The binder covered a largely hydrophobic surface of a DUF4166 domain-containing protein from Pseudomonadota. Leucines from helices, strands and loops made up most of this patch, interspersed with prolines and a few polar residues.

The target sequence was: MTGSPSPLHLSTAAEPTLFQQLLGAPFFNLPPSLRGLHSIRGLDTWAGEVAIERGAGLLARICARLVGMPPAMSQAPLRIQFSADTKSETWSRQFGSHRMATRLRCRKGLLVERLGPLQFRFAVHAANGSIYWNVARVRLLGLLPLPATLFGGVHCREWEQDGRYHFDVQAALPLAGPVIGYHGWLEPAGPNAG

The starting design, a helical minibinder of 91 residues, was: MLSFEEKLKIFLELTKSDGITIEEVLAFLRMNKDGMEREAPDFTEEEFREVIKKDIEEMSGIDTEEELKVMVYLFELMREAFFEGKLEKYN

Here is the predicted structure of the unmutated complex.
């Protein structure tokens, strides 16, 4: 039983994926695990492990809850189901029992993602085999522009280590200090891991 | 009607467990004001109030009355700093 749908490979032959659009030619020099994750078309699942640290302060807890971030977990399973088409990707993350799904788009060369009431636009670039995300613009509820300088402590790095996709996400804000940090790894979970 | 200085003192008391200093709050307010003036000079006070009202009514991440108070005072300090010139006194 092959089970593989033929229409998916036809749609991928002509159009770049989200991160191919964001990174351009540098995408093709990335390590295999990064290219693999960011070349997904249609529905696929990757799984691995994550460690999550949360800031303990009052403002940090408020901020993390507002954007729907998971609680601290010293070592937890992570699953991400990707639903990718030519216009957007939905990343349905499960950190242990905590679910967090977001939709990612490319707009004018920036990665657009909504986290709770905040609409982020990230500048994404590749360097030395890694992908880096930094905040370029933020709006609260689509209306109030918050200065990007408030979000200098919000960034992500993706890289390959021991043949696996690794990630590190850090978010620190003025006044609140560290809000959340998480890191871990992922690998393909198989065609029906959903 | 509470003054800017009174709201600042209340905010500091509400967040004392975080160890935030008055200097840190003023620096935050100035960073936000300067950035908004640069990135959104035409943003109006009416728009600000509508965002805050809608945000409070729709946000599910605020679990207690104390947390709500913290956010209300923070947004009011931001509004007064940006629209009413209240930071000029502090340079």

Every structure and outcome below came from computational prediction, and none was measured in an experiment. Each variant was made from the running best, initially the starting design, and compared with it. All replacements were in the binder.

Once M31E was in the sequence, predicted affinity was far lower. M31, in the binder's second helix, had rested against target L150, and the variant could not be placed reliably on the target. Glutamate probably brought a charge against a leucine that could not compensate for it.

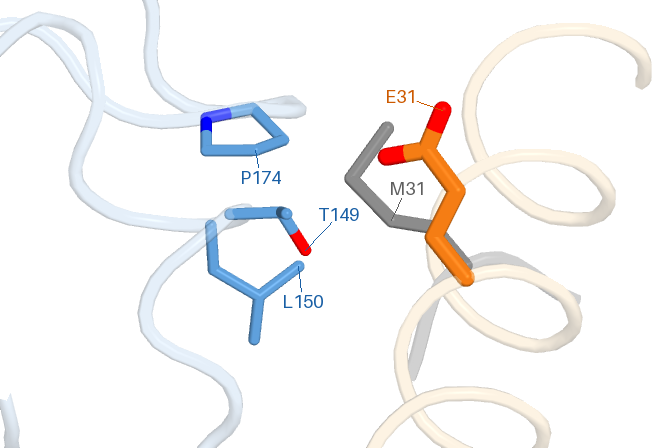
M31E, laid onto the earlier design's pose, with the old side chain gray, the new one orange and target T149, L150 and P174 blue. Only one of the repeated predictions is pictured each time, with dashes for its possible hydrogen bonds; the discussion ignores those that don't recur across predictions.

The next variant modeled was F43Y, and it appeared to impair binding severely. This binder loop residue had lain against target L143, L144 and P145, but tyrosine gave no dependable binding arrangement. Since tyrosine adds only a hydroxyl, the site may have lacked either room or a hydrogen-bond partner for it.

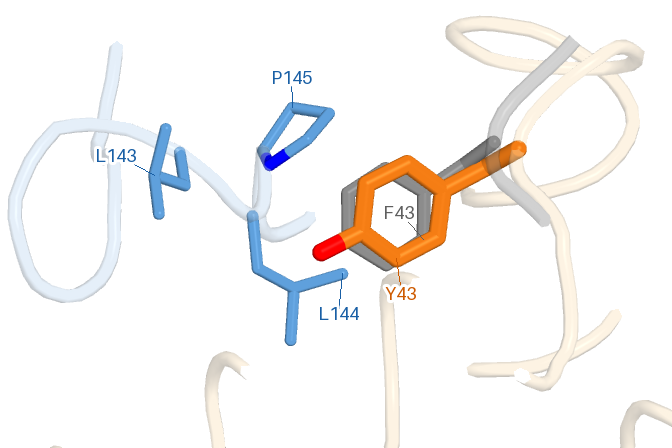
F43Y beside target L143, L144 and P145.

With F11V, E39N and D63G together, the target was predicted to be held far more weakly. In the binder, F11 had grazed target L59, E39 had contacted target P147 and hydrogen-bonded to the A148 backbone, and D63 had formed a salt bridge with target R65. The variant's placement was uncertain, and no single replacement could be blamed.

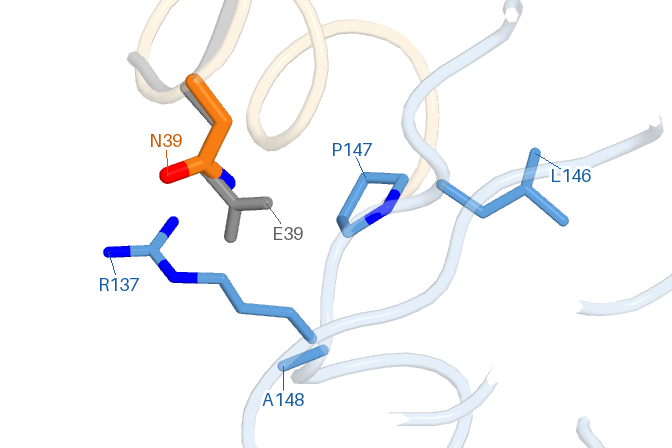
E39N, laid onto the earlier pose, near target R137, L146, P147 and A148.

The modeled interaction of the G35L variant lost much strength against the running best. G35, in the second helix, had only brushed target P147, and leucine left no well-defined complex. Glycine has no side chain, so it may have allowed a close approach that leucine obstructed.

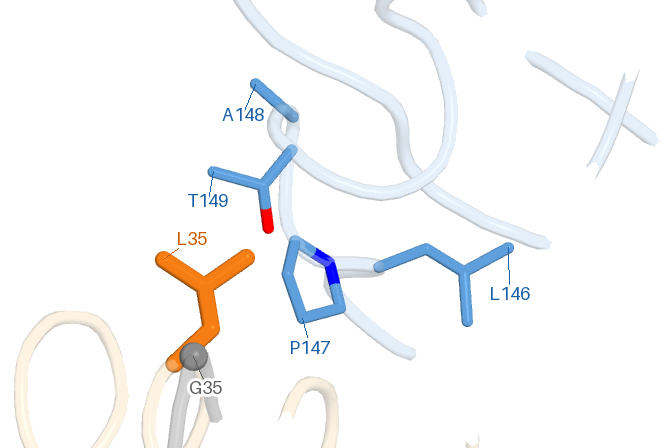
G35L, superimposed on the earlier pose, with target L146, P147, A148 and T149.

After V25K was introduced, computed affinity fell sharply. Binder V25, also in the second helix, had been just within reach of target L175. The variant had no trustworthy pose, plausibly because a long, charged side chain suited neither that leucine nor the binder's own packing.

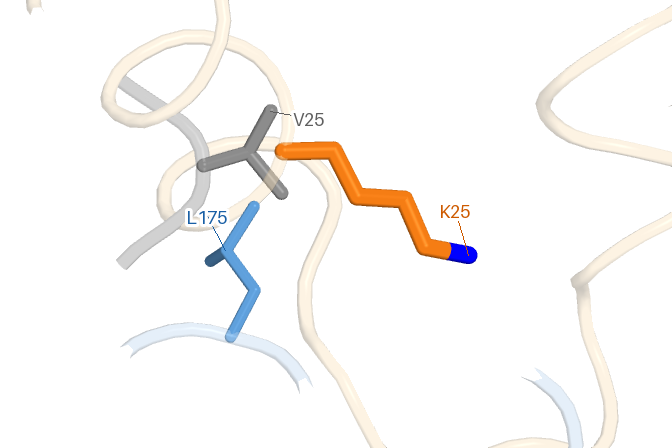
V25K next to target L175.

Modeled together, I20L, E67K and M71V appeared to weaken binding greatly. The binder's loop residue I20 had touched target L59 and L175. In its fourth helix, E67 and M71 had both met target I62, with E67 also contacting L58 and pairing with R65. Lysine could have repelled that arginine, but with simultaneous replacements and no reliable structure, the cause remained open.

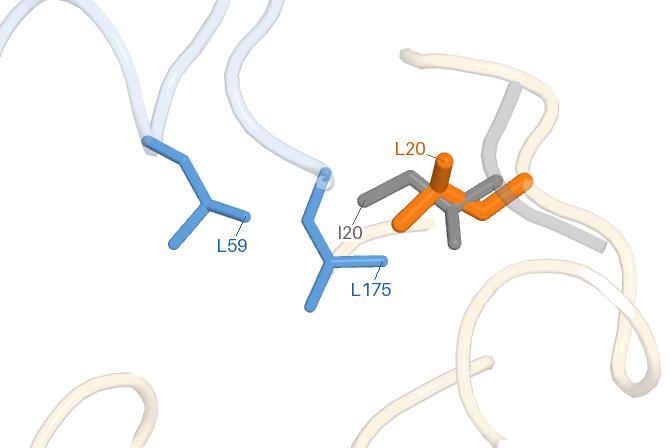
I20L, laid onto the earlier pose, with target L59 and L175.

With V25I in place, the target was expected to be held much more weakly. Isoleucine made fuller contact with target L175 than valine had, and binder D18, E39 and E66 picked up contacts. However, binder N32 and M36 parted from target L150 and P147, and E39 lost its hydrogen bond to target A148. The extra bulk may have shifted the second helix; together with V25K, this suggested little spare room at position 25.

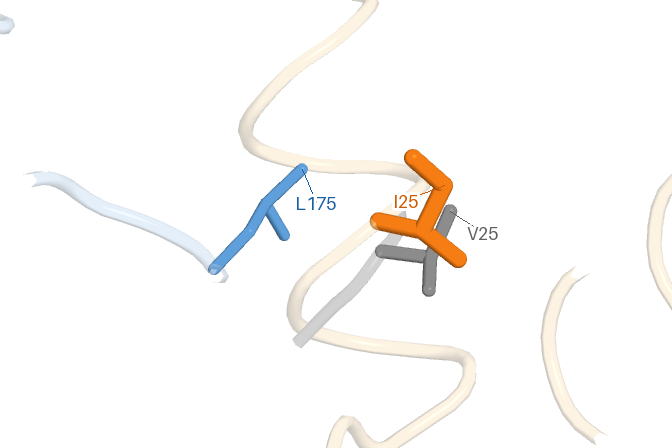
V25I next to target L175.

The D63W variant's predicted interaction was far weaker than that of the running best. The binder's loop aspartate had paired with target R65, whereas tryptophan yielded no convincing placement. Its large, rigid ring may not have fitted, so the result did not establish that the salt bridge itself was needed.

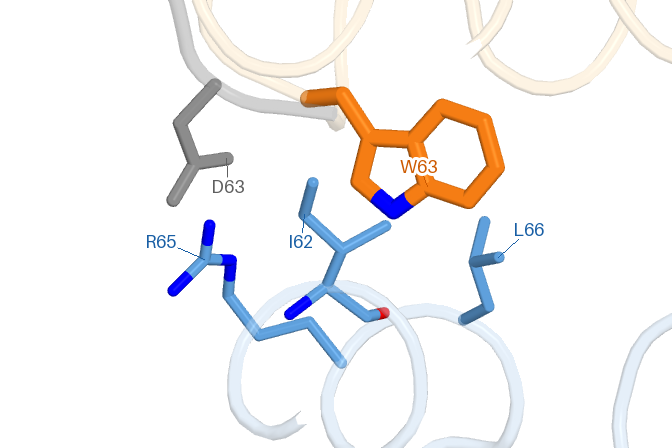
D63W, superimposed on the earlier pose, near target I62, R65 and L66.

Once D18Q was present, predicted affinity was much lower. D18, in the binder's first helix, had sat against target G57 and L58 and hydrogen-bonded to the backbone of L58 and L59, at the start of a target helix. Aspartate is well suited to capping the exposed amides at such a site. The variant could not be positioned with confidence, perhaps because glutamine was too long for this geometry.

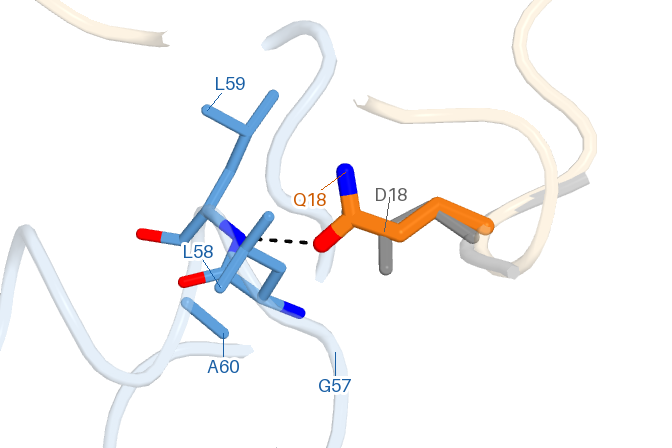
D18Q with target G57, L58, L59 and A60.

The combination of D18N, D63L and E84K appeared in the model to enhance binding greatly, and it became the running best. N18 kept both backbone hydrogen bonds. L63 exchanged the salt bridge for packing against target I62, R65 and L66, while position 84, in the fourth helix, made no consistent target contact before or after. Binder S17 gained a hydrogen bond to target L58, although some second-helix contacts disappeared. Leucine covering the target helix's nonpolar face was a plausible explanation, but this variant did not isolate it.

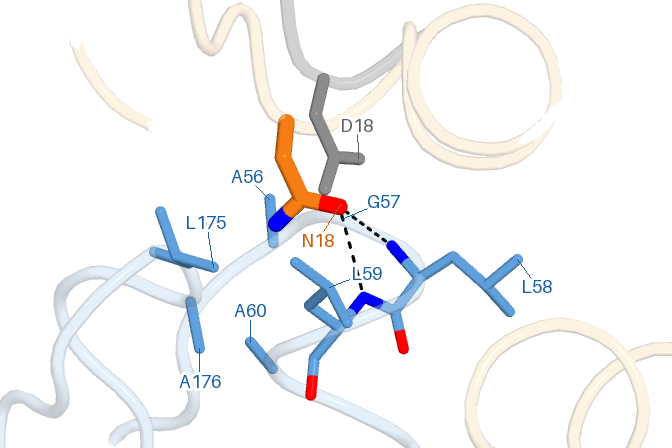
D18N with target residues A56 to A60, L175 and A176.

With E24D added, the target was predicted to be held about as tightly, and the replacement was not kept. Either acid at this second-helix position only skimmed target L175, so shortening the side chain presumably disturbed little.

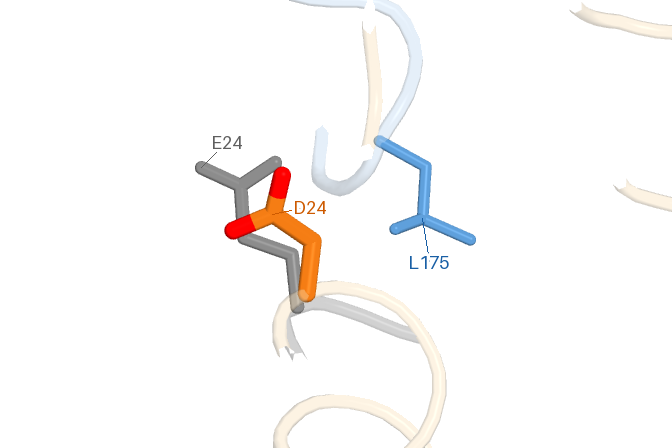
E24D next to target L175.

The variant carrying F28Y, F48I and L63F lost predicted binding strength against the running best and was set aside. Each position kept its target partners: L150, P174 and L175 for Y28, L144 for I48, and I62, R65 and L66 for F63. Binder M31 and M36 gained contacts, while N32 lost touch with target P147. These shifts did not clearly explain the decline or identify the replacement responsible.

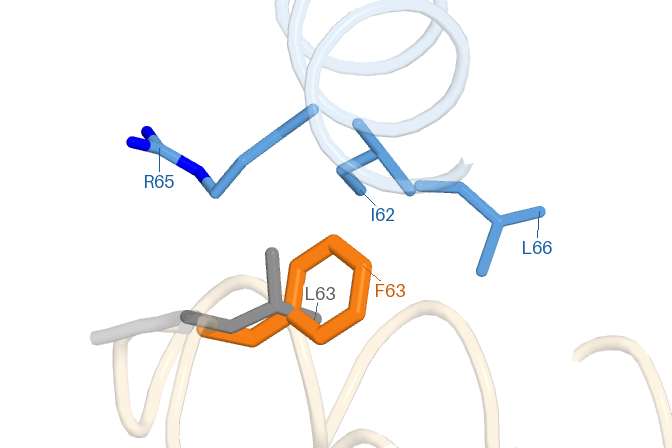
L63F against target I62, R65 and L66.

Once N18D had restored the aspartate, predicted affinity was higher, giving a new running best. Both hydrogen bonds to the target backbone persisted and packing moved from target L59 to L58, although binder S17 lost its hydrogen bond. A negative charge probably complemented the partially positive end of the target helix better than a neutral amide. The earlier large gain therefore seemed to belong to the retained pair, D63L and E84K, of which only the leucine steadily touched the target.

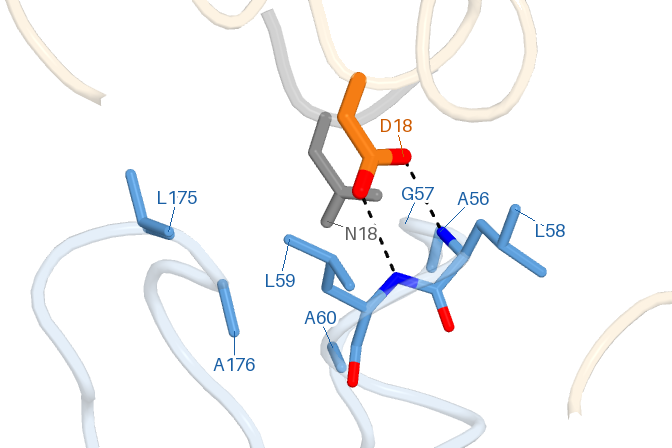
N18D with target residues A56 to A60, L175 and A176.

When D18K, T21S and D55F were modeled together, they appeared to impair binding, and the running best stood. K18 touched only target G57 and lost the backbone hydrogen bonds, as expected of a side chain unable to accept them. Binder loop position 21 had no lasting target contact with either residue. F55, in the third helix, kept target L140 and L141 and also reached L66. The lost helix cap was a likely cause, though the three effects were mixed.

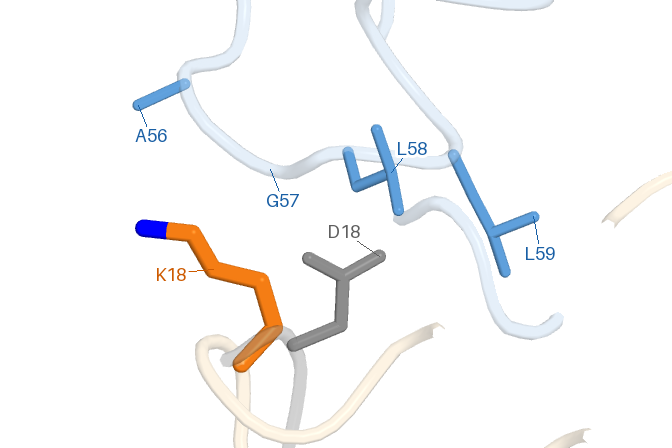
D18K with target A56, G57, L58 and L59.

With D55F alone, the target was predicted to be held more tightly, and the replacement was carried forward. Aspartate had placed a charge against target L140 and L141; phenylalanine offered them a nonpolar ring that extended to target L66, probably a better match. Binder E39 regained its hydrogen bond to target A148 and F43 regained contact with target L143 and P145, while the binder's own I62 lost packing against target R65 and L66. The preceding decline thus pointed to D18K, T21S or both.

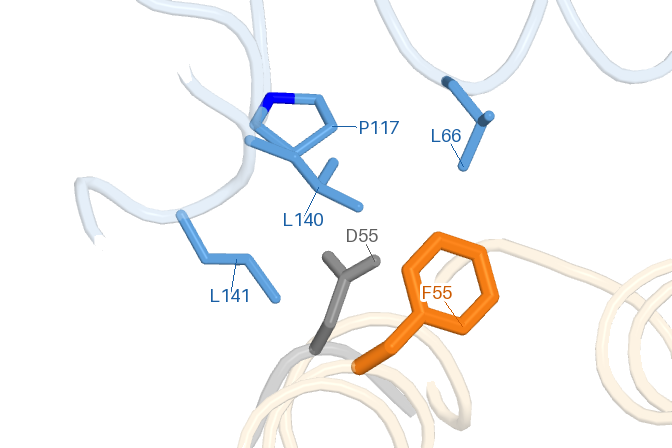
D55F among target L66, P117, L140 and L141.

This variant was the best overall. It differed from the start by D55F, D63L and E84K, was predicted to bind far better, and had a confidently modeled interface.

Its sequence was: MLSFEEKLKIFLELTKSDGITIEEVLAFLRMNKDGMEREAPDFTEEEFREVIKKFIEEMSGILTEEELKVMVYLFELMREAFFKGKLEKYN

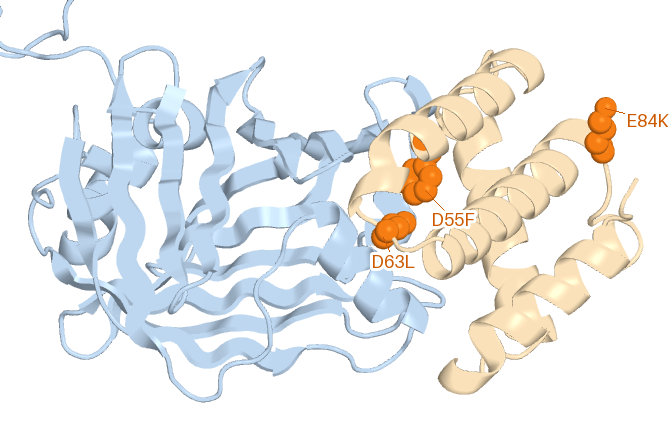
The whole final complex, with the target pale blue, the binder pale orange and the side chains that differ from the start as orange spheres.

Overall, the predictions favored a closely fitted nonpolar surface with a few polar anchors. At binder position 18 they preferred aspartate, capping the target helix at L58 and L59. They favored phenylalanine at position 55, against target L66, L140 and L141, and, on less direct evidence, leucine at position 63, against target I62 and L66. Binder M31 and F43 were best left nonpolar, covering target L150 and the stretch from L143 to P145. The best design also kept hydrophobic I20, F28, F48 and M71, the hydrogen bond from E39 to target A148 and the salt bridge from E67 to target R65, although none was tested alone. The predictions argued against longer side chains at 18, added bulk at 25 or 35, an acid at 31, a hydroxyl at 43 and tryptophan at 63.